# Substitutions in a nanobody against HypA

A tyrosine sits next to a phenylalanine on a strand of the hydrogenase maturation factor HypA from Clostridia. This strand, a neighbouring helix and nearby loops form the site for the nanobody (VHH) examined here. Every structure and binding change below is computed, not measured in a laboratory.

Target sequence: MHELAVTQSILKICIDEGEKYNVKRIKKLNIKVGELTDLVPSCISYYFKIVAKDTIAEEAEINIEKIKVAITCNKCGYKGELGENNYVCPKCKGNNYKIIKGREFYLDTMEVD

Starting nanobody: EVQLLESGGGEVQPGGSLRLSCAASGFSISIRGMSWYRQAPGKQREWVSTILVDGSTHYAESVKGRFTISRDNAKNTLYLQMSSLRAEDTAVYYCAKYRRFQLLLVDNEDAMDYWGQGTLVTVKP

Computed backbone of the complex, before any changes:
């Protein structure tokens, strides 16, 4: 299960970082998820509540922010977002571009007691 | 201070093997994605392989089946086992650290914030 595996990795990161700094409780996790991932934020939150039970992260609030797809166009040099439901450069309408944002998934920050 | 130090490069005959090492300091490789890149003379640096936090491994098509990325968390060291080496594998090999606590593959070198100085691998004609 894809969301479960990535959620377990989030837990490992926050527990290991929390233990490194002798943290007693993690209050909030800020997570960034790219639009081009197949990840569903509500599934991540659901699984995290289950896997975090009996850990310092058990009561952590999960905040997930989407990262929009961004490109650099190889033809015209446009740098920016594609817009909704578009597969072409907004400036030149070509499809020869490099995706520079939207495939990431990472733990950005955590708030602790 | 984050530092990455590659070693293990050298000259090898076609079909031979080498193991590259990357000693990391200033952070834990157990919770950070790590990658190998290479740059052949006169060419752009290209992605070779990545190991993610969950232990999953990913490879460029040109090296799949011949190279194996691994890590030793206790030694804080990343490895690249190279076998069936070919002339086109000749390059300076770099290890690199993801900037973020990245959980999924991003093979764009702009996702990396620290690089080693590189180790040269030469496969003889």
């Amino acid at each position: 299960m894809h969301e479960l595996a990535v959620t377990q990795s989030i837990l490992k990161i926050c527990i290991d970082e929390g233990e490194k700094y002798n943290v007693k409780r993690i209050k909030k996790l800020n997570i960034k998820v790219g639009e081009l991932t197949d990840l569903v934020p509500s599934c991540i939150s659901y699984y995290f509540k289950i896997v975090a039970k009996d850990t310092i992260a058990e009561e952590a609030e999960i905040n997930i922010e989407k990262i929009k797809v961004a490109i650099t166009c190889n033809k015209c040099g446009y740098k920016g977002e594609l817009g909704e439901n578009n597969y072409v450069c907004p400036k030149c309408k070509g499809n020869n571009y490099k995706i520079i944002k939207g495939r990431e998934f990472y733990l950005d920050t955590m708030e602790v007691d | 201070e984050v530092q990455l130090l590659e070693s293990g490069g050298g000259e090898v005959q076609p079909g031979g093997s080498l193991r590259l090492s990357c000693a990391a300091s200033g952070f834990s490789i157990s919770i950070r994605g790590m990658s190998w890149y290479r740059q052949a003379p006169g060419k752009q640096r290209e992605w070779v392989s990545t190991i993610l936090v969950d232990g999953s491994t990913h490879y460029a098509e040109s090296v799949k089946g011949r190279f194996t990325i691994s890590r030793d968390n206790a030694k804080n060291t990343l490895y690249l086992q190279m076998s069936s080496l070919r002339a086109e594998d000749t390059a300076v090999y770099y290890c690199a650290k993801y900037r973020r606590f990245q959980l999924l593959l991003v093979d764009n070198e702009d996702a990396m914030d620290y690089w080693g100085q590189g180790t040269l691998v030469t496969v003889k004609p």

Numbering runs sequentially along each chain, not by an antibody scheme. In the starting model, the binder's Ile31 (CDR1) and Val53 (CDR2) rest on the helix around target Ile13. In CDR3, Phe101 and Leu103 form backbone hydrogen bonds with target Leu107 and Phe105, respectively. Each variant makes one substitution in the running best, initially the starting nanobody, and is compared with it.

## 1. Q102N

With Q102N, predicted binding is much weaker. The binder's Gln102, in CDR3, lies against target Glu104 and hydrogen-bonds to the backbone of target Phe105. Asparagine keeps the amide but is one carbon shorter, so it may not reach these partners. The variant has no reliable pose in which to check this.

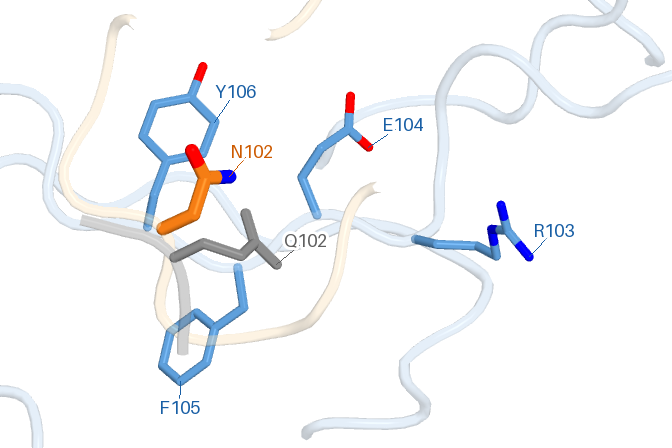
Q102N beside target Arg103, Glu104, Phe105 and Tyr106, with the old side chain gray, the new one orange and target residues blue. Here and below, any dashes link polar atoms that lie close in one sampled model; the discussion ignores those that don't recur across predictions.

## 2. R100A

The R100A variant underperforms by a wide margin in silico. Arg100 in the binder's CDR3 leans on target Tyr106, whose ring suits arginine's long chain and flat, charged tip. Alanine's methyl group probably cannot replace that contact, and the modelled complex becomes uncertain.

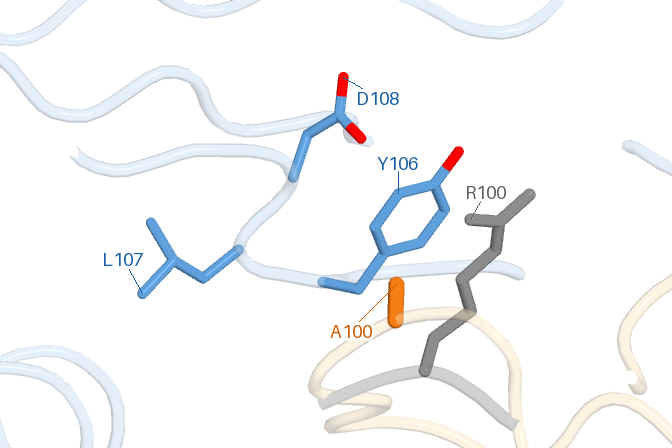
R100A with target Tyr106, Leu107 and Asp108.

## 3. I31Y

The I31Y variant is predicted to bind far more weakly. The binder's Ile31 nestles among Lys12, Ile13, Asp16 and Glu17 of the target helix. A long, rigid tyrosine may be too bulky for that spot, although no dependable pose emerges to confirm it.

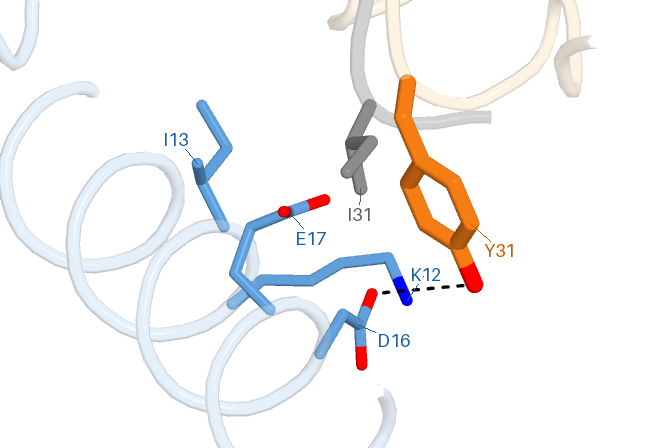
I31Y near target Lys12, Ile13, Asp16 and Glu17.

## 4. L104G

L104G leaves predicted binding about the same and is not carried forward. Leu104 in the binder's CDR3 contacts target Thr37, Leu39 and Phe105. Glycine gives up that packing but makes a backbone hydrogen bond with target Phe105, while binder Leu103 gains contact with target Tyr106. These gains may offset the lost hydrophobic surface.

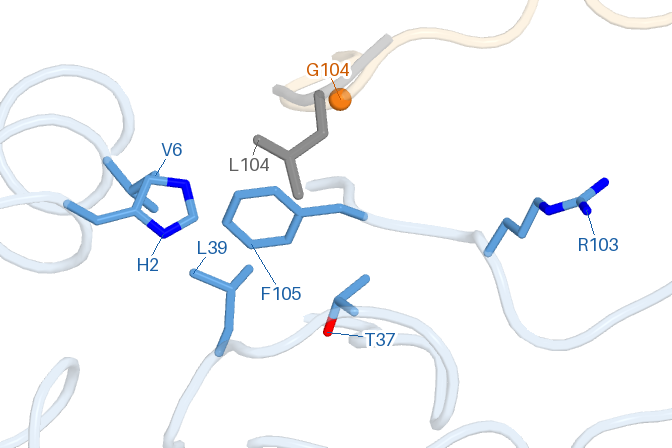
L104G among target residues including Thr37, Leu39 and Phe105.

## 5. D54L

Predicted binding is much weaker after D54L. The binder's Asp54, in CDR2, only grazes target Ser9, and the leucine variant cannot be placed with confidence. So slight a contact does not explain the loss. Aspartate might instead support the loop's shape or suit a water-exposed position.

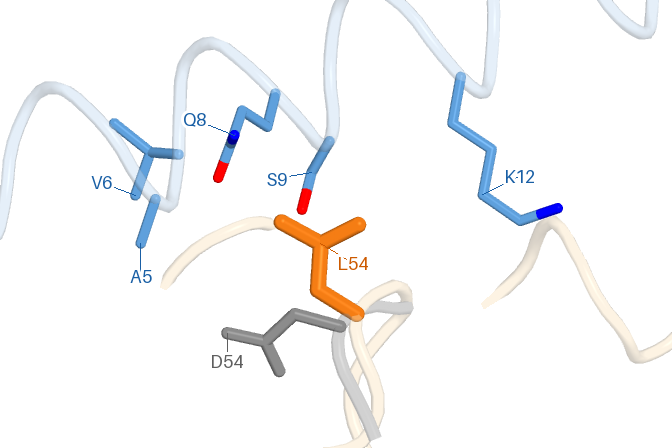
D54L, laid onto the earlier design's pose, near target Gln8, Ser9 and Lys12.

## 6. V53W

V53W underperforms heavily in silico. The binder's Val53 makes a compact hydrophobic contact with target Ile13, whereas tryptophan yields no convincing arrangement of the complex. Its double ring may need more room than the helix surface allows.

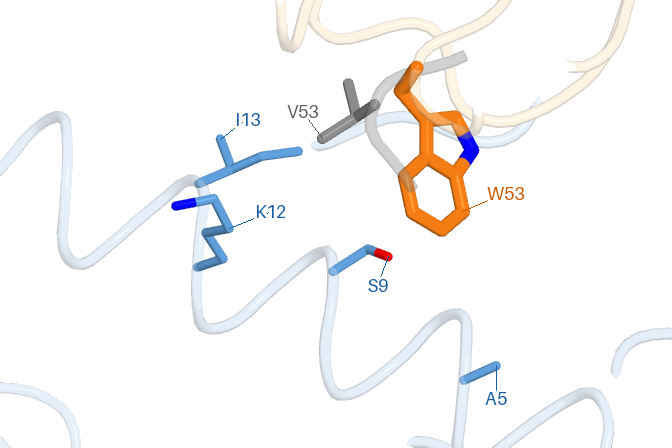
V53W facing target Ala5, Ser9, Lys12 and Ile13.

## 7. S30W

With S30W, the nanobody is predicted to bind much more weakly. Its Ser30, in CDR1, just brushes target Lys12 and Asp16. The variant's position is uncertain, but a bulky aromatic group plausibly fits poorly beside these charged residues.

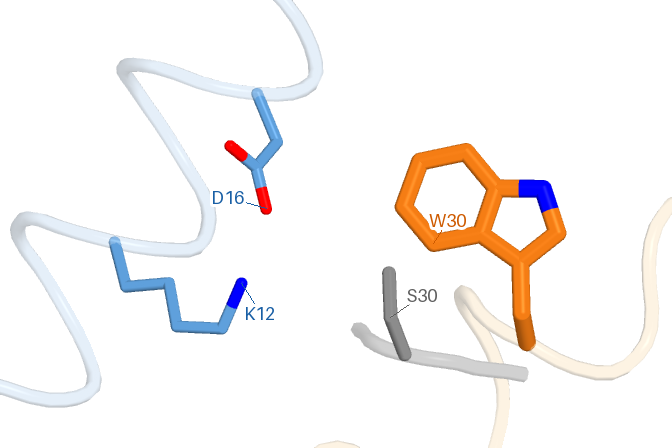
S30W beside target Lys12 and Asp16.

## 8. R100W

R100W makes predicted binding far weaker. Tryptophan could in principle stack on target Tyr106, where binder Arg100 lies, yet no trustworthy pose results. Since alanine also fares poorly, simply adding or removing bulk does not appear to help here.

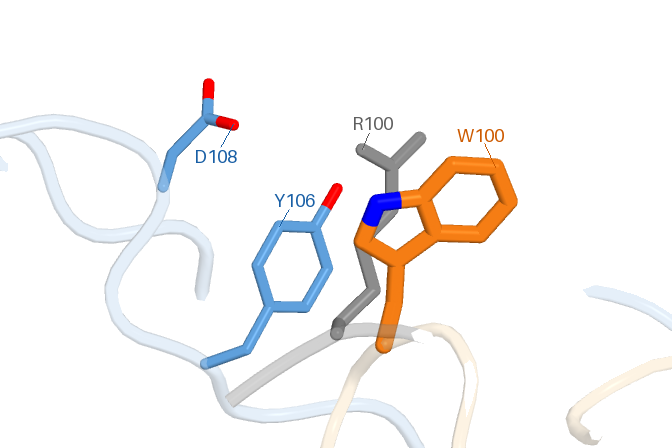
R100W, laid onto the earlier design's pose, with target Tyr106 and Asp108.

## 9. R100Q

The R100Q variant is predicted to bind far more weakly, so the starting nanobody remains the running best. Glutamine is polar and flexible, but uncharged and shorter than arginine. It may fail to reproduce the contact with target Tyr106, and the binding geometry is left unresolved.

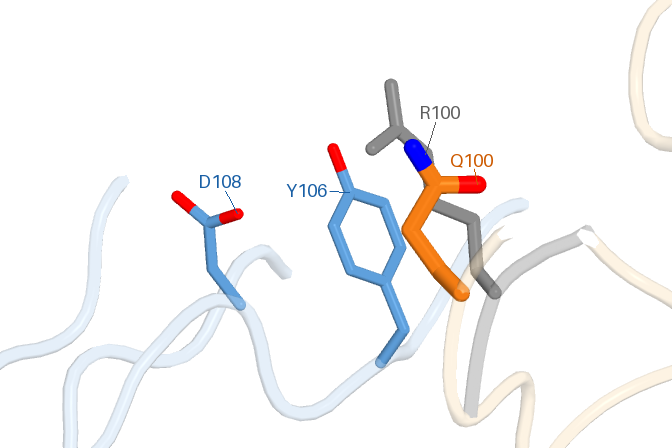
R100Q next to target Tyr106 and Asp108.

## 10. R100G

With R100G, predicted binding is stronger, and this variant becomes the running best. In place of arginine's packing on target Tyr106, glycine only skims that residue, Leu107 and Asp108. Its neighbours adjust: binder Arg99 takes over against target Tyr106, binder Phe101 packs against target Leu107, and binder Leu103 reaches target Ile13. Meanwhile, binder Ile31 loses contact with target Lys12, Ile13 and Asp16.

Glycine permits backbone angles that other residues disfavor. That freedom may let CDR3 settle differently, whereas alanine, tryptophan and glutamine remove arginine without offering it.

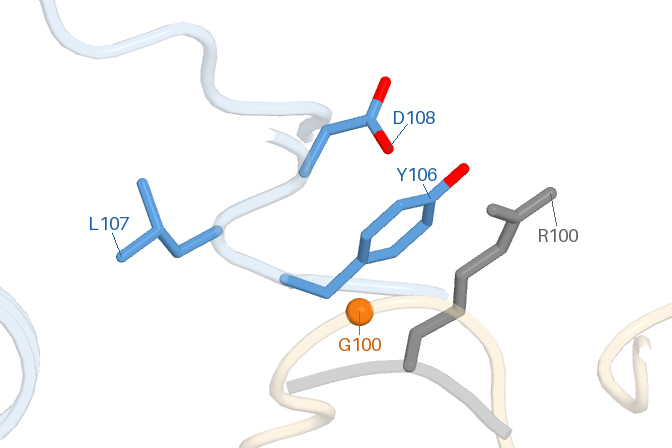
R100G alongside target Tyr106, Leu107 and Asp108.

## 11. Q102P

Q102P underperforms the running best in silico. Binder Gln102 now contacts target Glu104 and Tyr106 and still hydrogen-bonds to the backbone of target Phe105. Proline cannot donate that bond and meets target Phe105 and Tyr106 only lightly. Binder Val106 also loses target Arg103. New contacts from binder Leu103 to target Ser9 and Tyr106 apparently do not compensate.

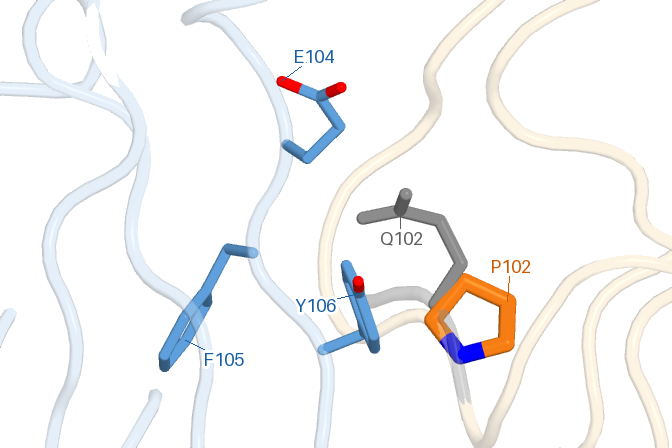
Q102P with target Glu104, Phe105 and Tyr106.

## 12. D110E

The D110E variant is predicted to bind more tightly, so the running best now carries R100G/D110E. Asp110 in the binder's CDR3 scarcely reaches target Ile100, while glutamate rests against it. The charge is unchanged, which suggests that the extra methylene helps by adding reach and nonpolar surface.

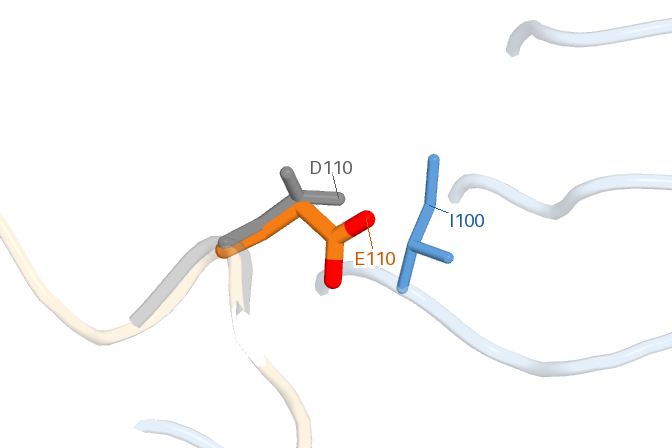
D110E beside target Ile100.

## 13. R99S

Predicted binding is far weaker with R99S. In the running best, Arg99 of the binder's CDR3 covers target Tyr106. Serine is probably too short to do so, and the variant finds no well-defined placement.

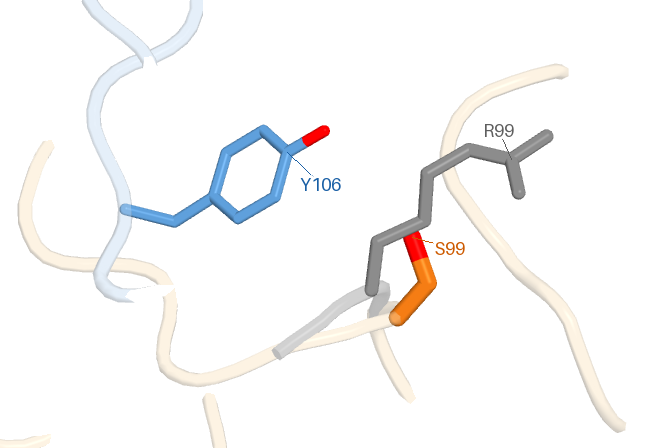
R99S near target Tyr106.

## 14. D107E

D107E performs about as well as the running best in silico and is not kept. Asp107 in the binder's CDR3 forms a salt bridge with target Arg103, whereas glutamate has no consistent target contact. The bridge seems to contribute little, as is common when water competes for charged groups.

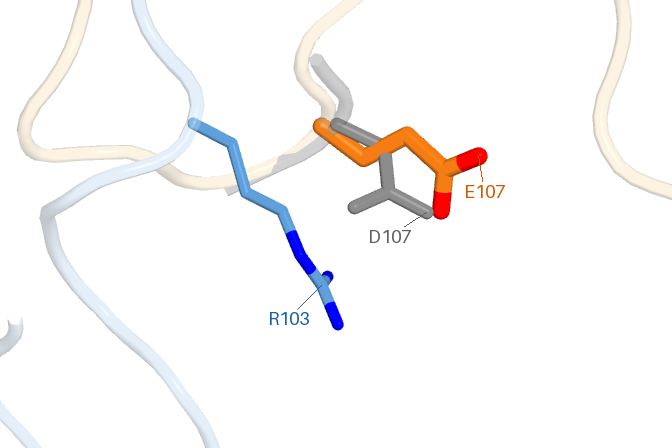
D107E with target Arg103.

## 15. R99L

The R99L variant is predicted to bind more weakly. Leucine still lies against target Tyr106, so contact alone does not account for the difference. Arginine may add an attraction between its positive charge and the aromatic ring, a cation–π interaction that leucine cannot supply.

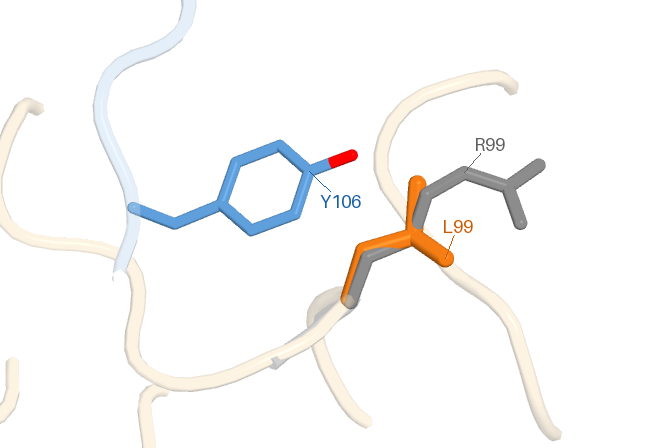
R99L next to target Tyr106.

## 16. R99Y

R99Y underperforms markedly in silico. Tyrosine retains the contact with target Tyr106, and binder Glu110 even gains a salt bridge with target Lys79. The contacts do not explain so large a drop. Together with serine and leucine, however, the result suggests that binder position 99 needs arginine's charge or shape.

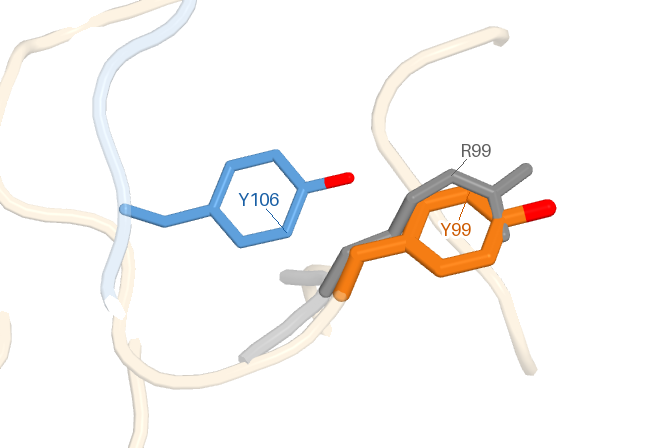
R99Y alongside target Tyr106.

## 17. V106Q

After V106Q, predicted binding is much weaker. Val106 in the binder's CDR3 sits against target loop residues Arg103 and Glu104. Glutamine keeps both contacts and adds a hydrogen bond to the backbone of target Arg103, while binder Glu110 forms a salt bridge with target Lys79. However, binder Gln102 loses its bond to target Phe105. That loss need not be the cause: branched valine may simply hold the loop in a more suitable shape.

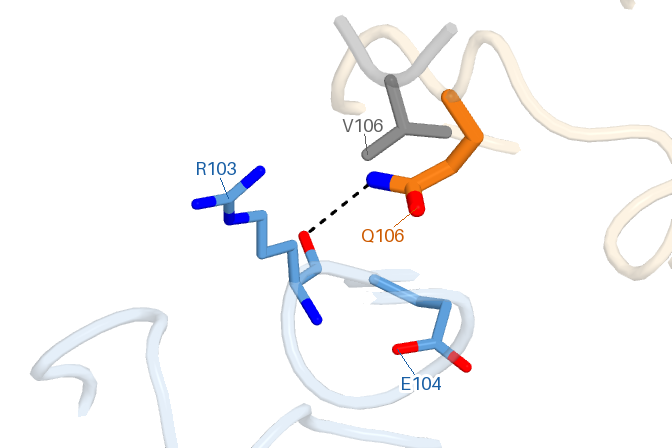
V106Q beside target Arg103 and Glu104.

## 18. V53F

V53F outperforms the running best in silico and is carried forward. Phenylalanine keeps valine's contact with target Ile13 and extends to Ser9, one helical turn away. A single ring may fill space that tryptophan overfills, although V53W is tested on the starting sequence.

Elsewhere, binder Ser28 gains a hydrogen bond to target Lys20, and binder Leu103 trades target Ile10 for Ser9 and Tyr106. Binder Gln102 and Asn108 lose their hydrogen bonds to the backbones of target Phe105 and Ile100, respectively. The benefit may therefore reflect a wider adjustment of the interface.

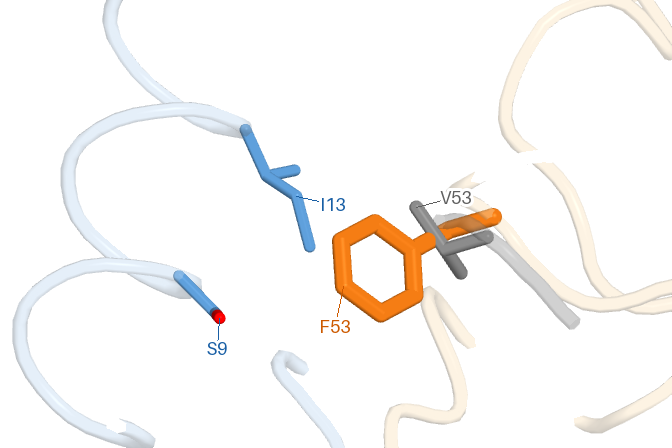
V53F facing target Ser9 and Ile13.

## 19. F101Y

With F101Y, predicted binding is essentially unchanged, and the running best stands. Tyrosine preserves phenylalanine's packing against target Ile13, Glu17 and Leu107 and its backbone bond with Leu107, and adds a hydrogen bond to Glu17. Binder Gln102, Leu103 and Asp107 also regain interactions with target Phe105, Ile10 and Arg103, respectively. The cost of taking polar groups out of water may cancel these gains.

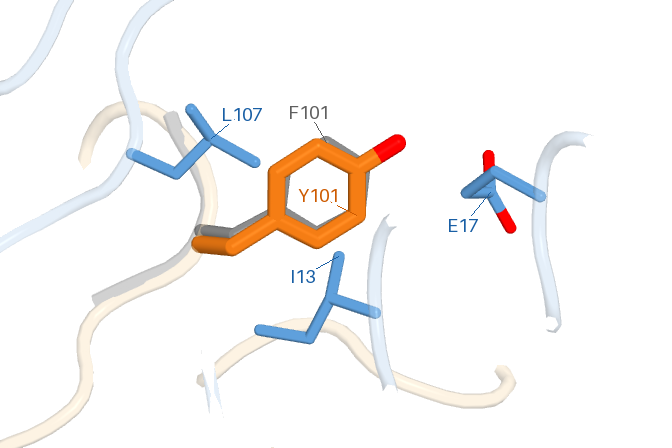
F101Y among target Ile13, Glu17 and Leu107.

## The resulting design

The best design overall carries V53F/R100G/D110E. It is predicted to bind far more tightly than the starting nanobody, and its interface is modelled with confidence.

Final sequence: EVQLLESGGGEVQPGGSLRLSCAASGFSISIRGMSWYRQAPGKQREWVSTILFDGSTHYAESVKGRFTISRDNAKNTLYLQMSSLRAEDTAVYYCAKYRGFQLLLVDNEEAMDYWGQGTLVTVKP

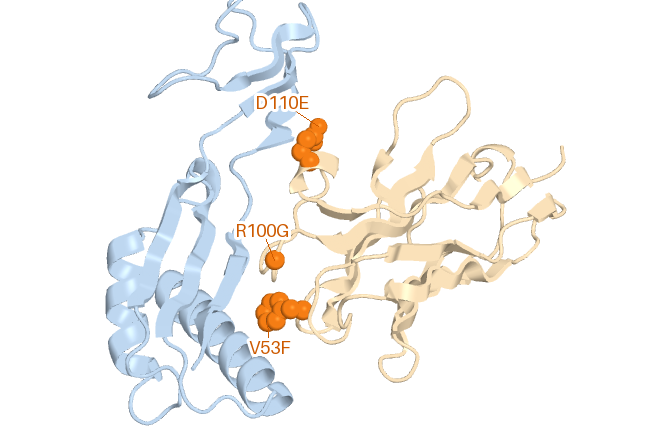
The whole final complex, with the target pale blue, the binder pale orange and the side chains that differ from the start as orange spheres.

## What this target wants from a binder

The predictions favor a CDR3 that pairs its backbone with the target strand at Phe105 and Leu107 while laying hydrophobic side chains against the helix around target Ile13. Binder Phe101 and Leu103 do both jobs, and tyrosine serves about equally well at position 101.

Around this core, the favored binder has arginine at 99 to cover target Tyr106, glycine at 100, probably for backbone freedom, and glutamate at 110 to reach target Ile100. Phenylalanine at binder position 53 spans target Ser9 and Ile13. Valine is preferred to glutamine at binder position 106, and glutamine to asparagine or proline at 102, even though its hydrogen bond is absent from the final model.

The predictions argue against replacing binder Arg99 and against crowding the target helix with tryptophan at binder position 30 or 53, tyrosine at 31 or leucine at 54. The binder's Leu104 side chain and Asp107 salt bridge appear dispensable where tested. Extra hydrogen bonds and salt bridges do not by themselves strengthen predicted binding, which seems to depend more on close fit and a suitable CDR3 shape.